The starting design was a nanobody directed at a BFN domain-containing protein from Nitrospirota.

Target sequence: MEEHAPQTTEPLIQLEVNRVVEDSTTDTRIVVLTRADGASDLFMVWVGASEGEAIRRALDTSTTPRPMSHDLIKSFGEHLGVKMERAVLTDVKSSTYYATVFLENKGVVRTIDSRPSDAFALALRCRAPIYVTQDVWTRRSGQNLDAWLSKLETKNIGAQEV

Starting nanobody: QVQLVESGGGLVQAGGSLRLSCTASGRTSDLFFAAWFRQAPGKEREFLATVLWFIDGTYYMDSVKGRFTISRDKGKNTVYLQMDSLKPEDTAVYYCTAALSPSLANAYWGQGTQVTVSS

Co-folded model of the target and the binder:
């Protein structure tokens, strides 16, 4: 069992999942997160199609005839008295984001390493807050927006890039 | 499905002002952004300004920054381009575009509105 002091000395930025965006020319999804404080910056995380659908379903509060994997995981936690406290995007290496899920049981907080997609899907179902570290925010938020604007600047009518 | 209709183009003297409008209809709640482009005769279509649909974010090309202002009215599903201090080189067909993703692939385009700036 890993007792883990929270990263409480590191500044955290609270995020909200705003939407999951499809690109009709690829089989990927973009999870768009915005700051809970209302700042206009964007944070975008690319995920696979099935991962994006799991997130979108939670965001829309859509249900399925049978519980899906994330529904089952939530149910296991509830039946065992485990509460999801928060999810935190803690690092990015190359193009891979790392997330940590914080769980509480009987007053003890424990952590699980997670893909961002699973952390988002669970946090939305469990109504747990989502955060990013200041370091990850600084390294990635502006670069996503600048890259997008640069592509708009260079586009001609009728040109398409996948 | 989203449809875009531009209006407000016309003839204006250099130094004047003009306001373009672009009204979106259909499934507009899922839009990611709206933007204005223009195309002068014999030139490629160029990006001018964009506004994000779901947060307060606007961005401009340097060539129009300070003279053009993009805005939107969320209640009317309308995007505006306020053009001030117009020059003859601003003469072009102005196009409104919008998309459901941060890509122009499968973006929706209006039919264009002509702006002519006389010297």
């Amino acid at each position: 069992m890993e007792e883990h002091a929270p990263q409480t000395t590191e500044p955290l930025i609270q995020l909200e999942v705003n939407r999951v965006v499809e690109d009709s020319t690829t089989d990927t999804r973009i999870v768009v997160l915005t700051r809970a404080d209302g700042a206009s910056d964007l944070f975008m995380v690319w995920v696979g199609a099935s991962e994006g659908e799991a997130i979108r379903r939670a965001l829309d509060t859509s249900t399925t005839p049978r519980p899906m994997s994330h529904d089952l995981i939530k149910s296991f936690g509830e039946h065992l008295g485990v509460k999801m406290e928060r999810a935190v995007l803690t690092d990015v290496k190359s193009s891979t984001y790392y997330a940590t899920v914080f769980l509480e049981n009987k007053g003890v907080v424990r952590t699980i390493d997670s893909r961002p997609s699973d952390a988002f899907a669970l946090a939305l179902r469990c109504r747990a807050p989502i955060y990013v570290t200041q370091d990850v925010w600084t390294r990635r938020s502006g670069q996503n927006l600048d890259a997008w604007l640069s592509k708009l600047e260079t586009k001609n009518i009728g040109a398409q890039e996948v | 499905q989203v449809q875009l209709v531009e209006s407000g183009g016309g003839l204006v003297q250099a130094g004047g002002s003009l306001r373009l409008s672009c009204t979106a209809s259909g499934r507009t709640s899922d839009l990611f952004f709206a933007a204005w482009f223009r195309q002068a005769p014999g030139k490629e279509r160029e990006f001018l300004a964009t506004v994000l649909w779901f947060i307060d974010g606007t961005y401009y090309m340097d060539s129009v920054k300070g003279r053009f202002t993009i805005s939107r009215d969320k209640g009317k599903n309308t995007v505006y381009l306020q053009m001030d201090s117009l020059k003859p080189e601003d003469t072009a067909v102005y196009y409104c575009t919008a998309a459901l993703s941060p890509s122009l692939a499968n973006a929706y385009w209006g039919q264009g509105t002509q702006v002519t700036v006389s010297s």

All structures and binding changes were computed from predicted interfaces, and none was measured. Residues are numbered sequentially along each chain.

The nanobody lay across a helical surface and neighbouring strands. Its Phe33, Phe47, Thr50, Tyr59 and Leu104 covered the target's helical patch of Leu145, Trp148, Leu149 and Leu152. In CDR2, Leu52, Phe54 and Ile55 gathered around target Leu42. In CDR3, Pro102 rested against target Ile30 and Trp148, and Asn106 hydrogen-bonded to target Ser24. This design was the first baseline.

## Round 1

Mutating binder leucine 52 to proline and serine 101 to threonine decreased predicted affinity. Leu52 had contacted target Leu42 and Trp148, whereas Ser101 only grazed the target. The variant could not be placed reliably, but proline may have removed packing and distorted CDR2.

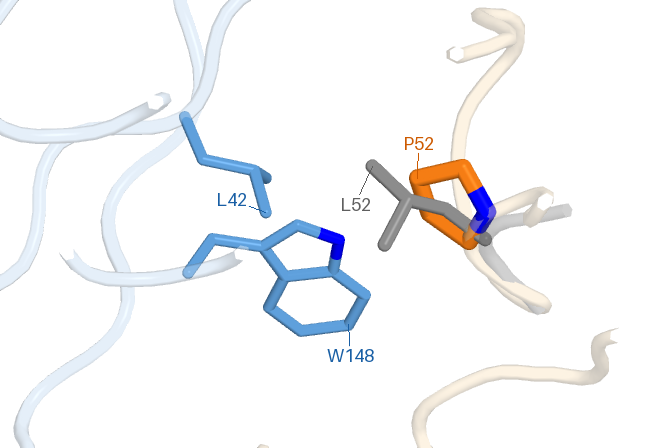
Leucine 52 to proline, with the old side chain gray, the new one orange, and target Leu42 and Trp148 blue. These views use one predicted model apiece and draw its polar contacts as dashes; some don't hold up in repeat predictions, and the text doesn't count them.

## Round 2

Changing leucine 31 to isoleucine and alanine 105 to glutamate was predicted to be damaging. The Leu31 backbone had bonded to target Arg19, and Ala105 had brushed target Thr25. No dependable complex emerged, so repulsion between the glutamate and nearby acidic target residues remained only a possibility.

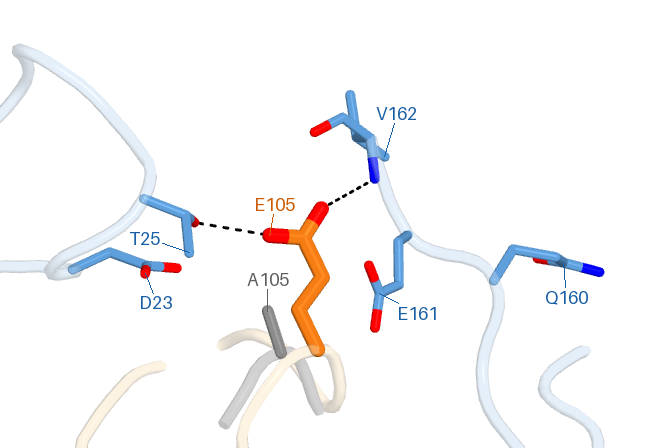
Alanine 105 to glutamate, near target Asp23, Thr25 and Glu161.

## Round 3

Isoleucine 55 to threonine, with leucine 104 to glutamate, was expected to reduce affinity. Ile55 had leaned on target Ser40 and Leu42, and Leu104 on target Leu152. The new contacts were uncertain, though polar replacements would plausibly suit those leucines poorly.

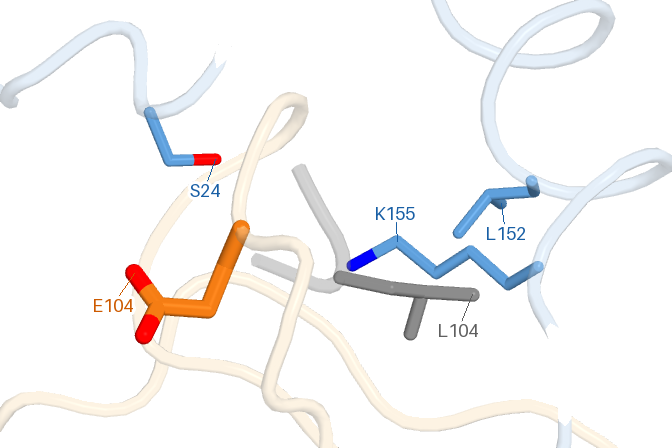
Leucine 104 to glutamate, with target Ser24, Leu152 and Lys155.

## Round 4

Phenylalanine 33 to glutamine, isoleucine 55 to glycine and leucine 104 to threonine together lowered predicted affinity. The binding geometry was unresolved, but the mutations probably stripped nonpolar cover from target Leu42, Trp148 and Leu152.

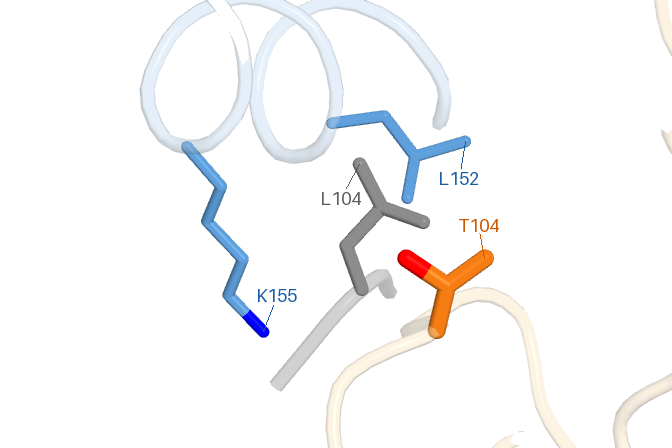
Leucine 104 to threonine, beside target Leu152 and Lys155.

## Round 5

Mutating leucine 52 to aspartate, phenylalanine 54 to glycine and tyrosine 59 to glutamine was predicted to be damaging. The original side chains had spanned the target from Arg19 and Val32, through Leu42, to the helical patch. Losing so much hydrophobic surface may explain why no clear placement was found.

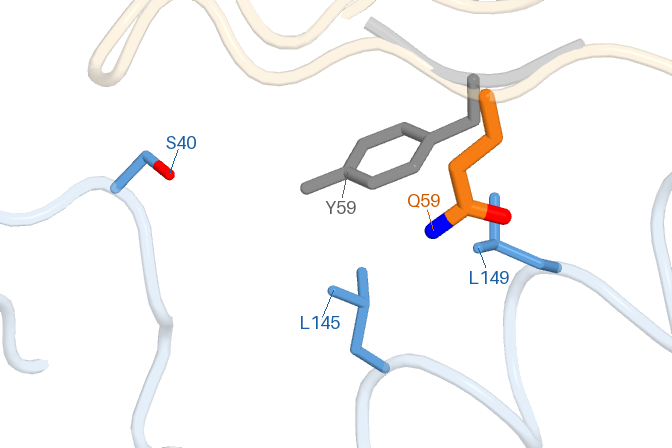
Tyrosine 59 to glutamine, overlaid on the earlier pose, with target Ser40, Leu145 and Leu149.

## Round 6

With phenylalanine 54 to tyrosine, tyrosine 59 to arginine and asparagine 106 to glycine, predicted affinity decreased. The modelled arrangement was unreliable. Arginine may have been a poor partner for target Leu145 and Leu149, and glycine lacked the side chain that had reached target Ser24. The starting design remained the baseline.

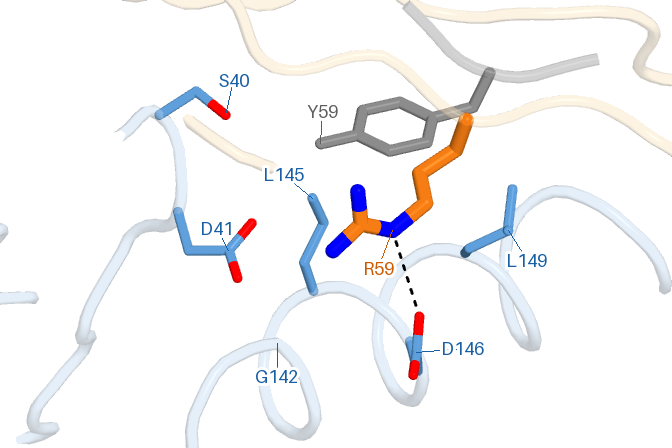
Tyrosine 59 to arginine, near target Leu145, Asp146 and Leu149.

## Round 7

The combination of glycine 57 to serine, proline 102 to glycine and alanine 105 to lysine increased predicted affinity and became the baseline. Ser57 bonded to the backbone of target Ser40, where glycine had made no lasting contact. Gly102 gave up proline's packing but kept the backbone hydrogen bond to target Trp148 and added one to the backbone of target Glu22, plausibly through the amide hydrogen that proline lacks.

Lys105 settled against target Ser24. Binder Ser101 gained contact with target Glu22, Ser103 replaced Asn106 in bonding to target Ser24, and Trp109 left target Ile157. No mutation could be credited alone.

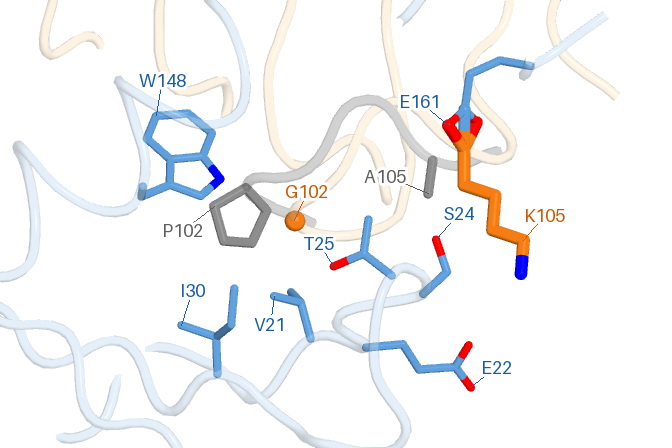
Proline 102 to glycine and alanine 105 to lysine, with target Glu22, Ser24, Ile30 and Trp148.

## Round 8

Serine 57 to alanine and glycine 102 to proline were expected to reduce affinity and were not kept. The hydrogen bonds to the target backbone at Ser40 and Glu22 disappeared, and binder Phe32 lost contact with target Val32 and Trp148. Proline's restored packing against target Ile30 and Trp148 apparently did not compensate.

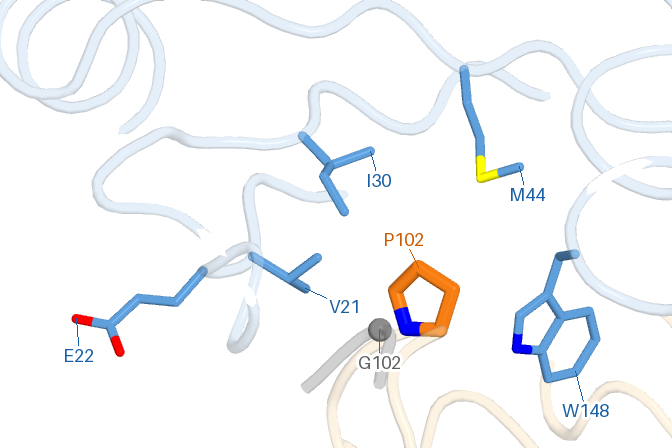
Glycine 102 to proline, among target Glu22, Ile30 and Trp148.

## Round 9

Changing leucine 52 to phenylalanine and isoleucine 55 to leucine was predicted to be advantageous, and both mutations entered the baseline. Phe52 retained target Leu42 and Trp148 while also reaching Met44 and Leu145. Leu55 kept isoleucine's partners, and framework Phe37 met target Ile157. The larger ring probably filled the hydrophobic space better, although it was not tested alone.

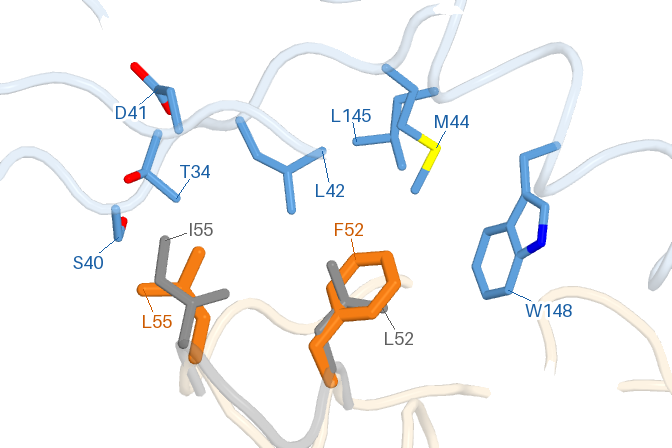
Leucine 52 to phenylalanine and isoleucine 55 to leucine, with target Ser40, Leu42, Met44, Leu145 and Trp148.

## Round 10

After leucine 100 to lysine, glycine 102 to proline and lysine 105 to alanine, predicted affinity decreased sharply. Position 100 only skimmed target Val21 with either side chain. Proline again removed the bond to target Glu22, while Ala105 lost lysine's contact with target Ser24 and its backbone bond to target Glu161. These losses seemed the likelier cause, and the baseline stood.

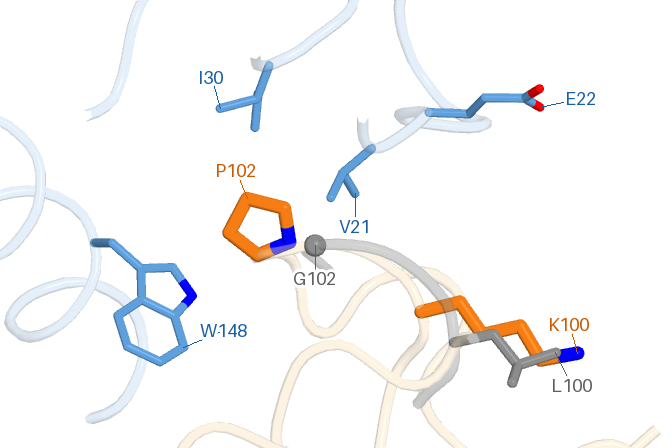
Glycine 102 to proline and leucine 100 to lysine, near target Val21, Glu22, Ile30 and Trp148.

## Round 11

Leucine 31 to phenylalanine, with leucine 55 to tyrosine, was predicted to be damaging. Phe31 lost a faint contact with target Arg19. Tyr55 kept leucine's partners, added target Thr34 and Ala39, and bonded to the target backbone at Gly38 and Ala39. These richer contacts did not explain the outcome, and neither mutation was retained.

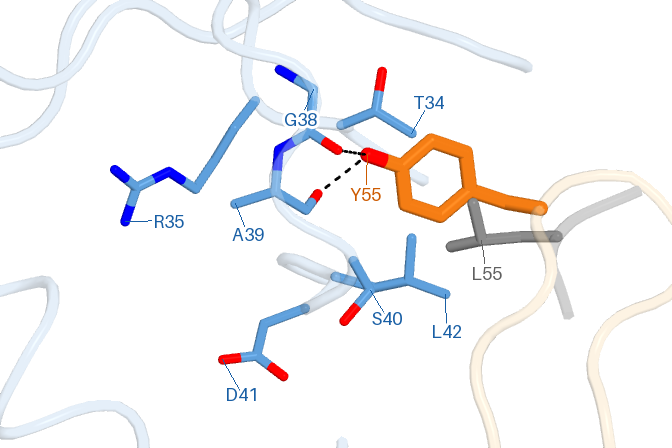
Leucine 55 to tyrosine, beside target Thr34, Gly38, Ala39, Ser40 and Leu42.

## Round 12

Phenylalanine 33 to leucine, phenylalanine 54 to tyrosine and tyrosine 59 to glutamate were expected to reduce affinity greatly. No trustworthy pose was obtained. A smaller side chain against target Trp148 and Leu152, a hydroxyl near target Val32, or a charge beside target Leu145 and Leu149 could each have contributed.

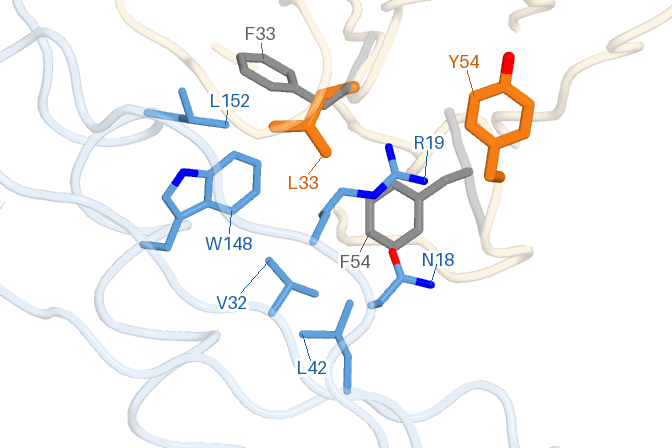
Phenylalanine 54 to tyrosine and phenylalanine 33 to leucine, overlaid on the earlier pose, with target Arg19, Val32, Trp148 and Leu152.

## Round 13

Mutating serine 103 to glutamine and lysine 105 to tryptophan caused a large decrease in predicted affinity. Ser103 had bonded to target Ser24 and touched Thr25, with binder Lys105 alongside. The variant's position was uncertain, but bulkier residues may have crowded this target loop.

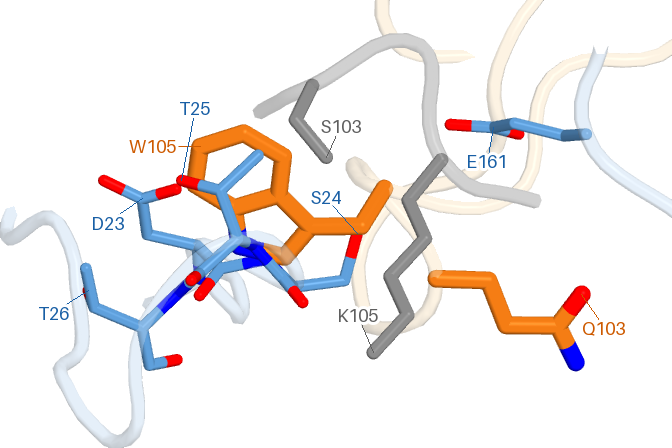
Lysine 105 to tryptophan and serine 103 to glutamine, overlaid on the earlier pose, with target Ser24, Thr25 and Glu161.

## Round 14

Phenylalanine 32 to leucine, serine 101 to histidine and glycine 102 to glutamine were predicted to be severely damaging. Phe32 had bridged target Arg19, Val21, Val32 and Trp148, while Ser101 and Gly102 lay against target Glu22. Lost aromatic packing and a crowded CDR3 were plausible causes, though no reliable structure supported either. The baseline from round 9 remained.

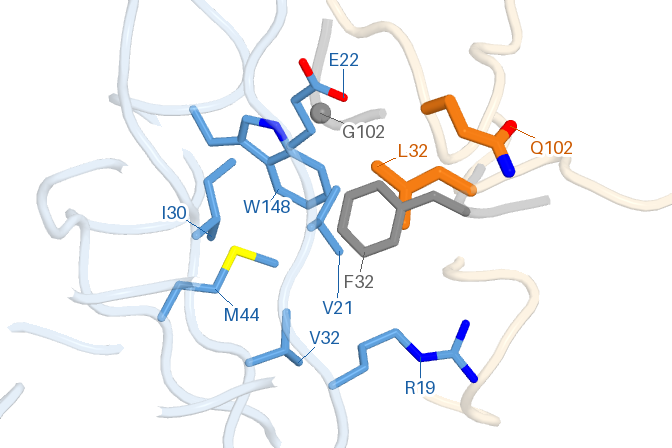
Phenylalanine 32 to leucine and glycine 102 to glutamine, among target Arg19, Val21, Glu22, Val32 and Trp148.

## Round 15

Leucine 100 to phenylalanine and asparagine 106 to glycine were expected to enhance affinity and were carried forward. Phe100, like leucine, only grazed target Val21, and Gly106 gave up marginal contacts with target Ser24 and Glu161. Binder Ser103 now rested against target Ser24, which lost its hydrogen bonds to binder Ser101 and Ser103 and its packing with Lys105. The contacts offered no clear reason for the gain.

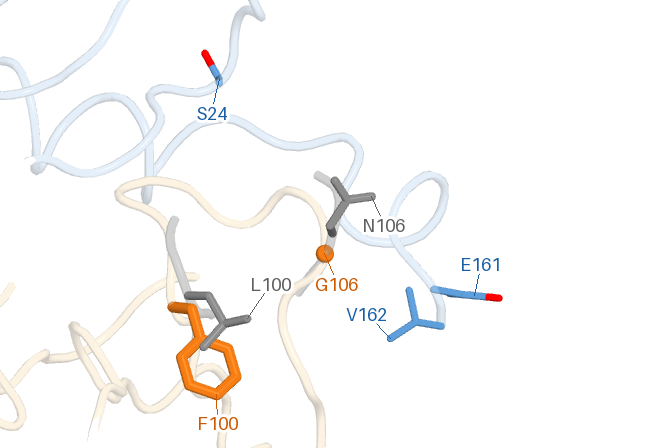
Asparagine 106 to glycine and leucine 100 to phenylalanine, with target Ser24, Glu161 and Val162.

## Round 16

With glycine 102 to proline and lysine 105 to alanine, predicted affinity decreased steeply, and the baseline was kept. The variant could not be positioned with confidence. Lys105 had been only lightly touching target Ser24 and Thr26, so loss of the Gly102 bond to target Glu22 was a plausible cause, though not an isolated one.

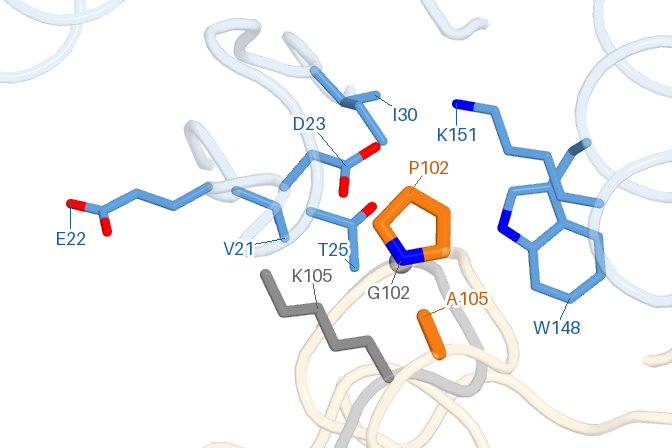
Glycine 102 to proline and lysine 105 to alanine, near target Glu22, Thr25, Ile30 and Trp148.

## Final design

The best design came from round 15 and included the mutations from rounds 7 and 9. Its interface was modelled confidently, and its predicted affinity was far above that of the start.

Final nanobody: QVQLVESGGGLVQAGGSLRLSCTASGRTSDLFFAAWFRQAPGKEREFLATVFWFLDSTYYMDSVKGRFTISRDKGKNTVYLQMDSLKPEDTAVYYCTAAFSGSLKGAYWGQGTQVTVSS

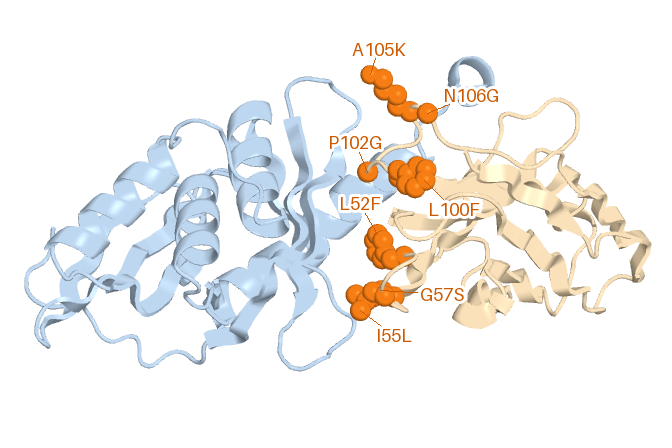
The final complex, with the target pale blue, the binder pale orange and the mutated side chains as orange spheres.

## What the predictions favoured

The predictions favoured broad hydrophobic cover of target Leu42 and the helical patch around Trp148. In the binder, this came from aromatic residues at 32, 33, 52, 54 and 59 and leucines at 55 and 104, supported by framework Phe37, Phe47 and Trp109. Small residues suited the polar edges: Ser57 and Gly102 bonded to the target backbone, and Ser101 and Ser103 fitted against target Glu22 and Ser24. Binder Phe100, Lys105 and Gly106 belonged to favourable combinations but had no clear final contact role.

Because mutations always came in groups, individual preferences were inferences. The predictions disfavoured combinations that placed polar or charged residues on the hydrophobic face, proline at binder position 52 or 102, or bulkier side chains at 101 to 103.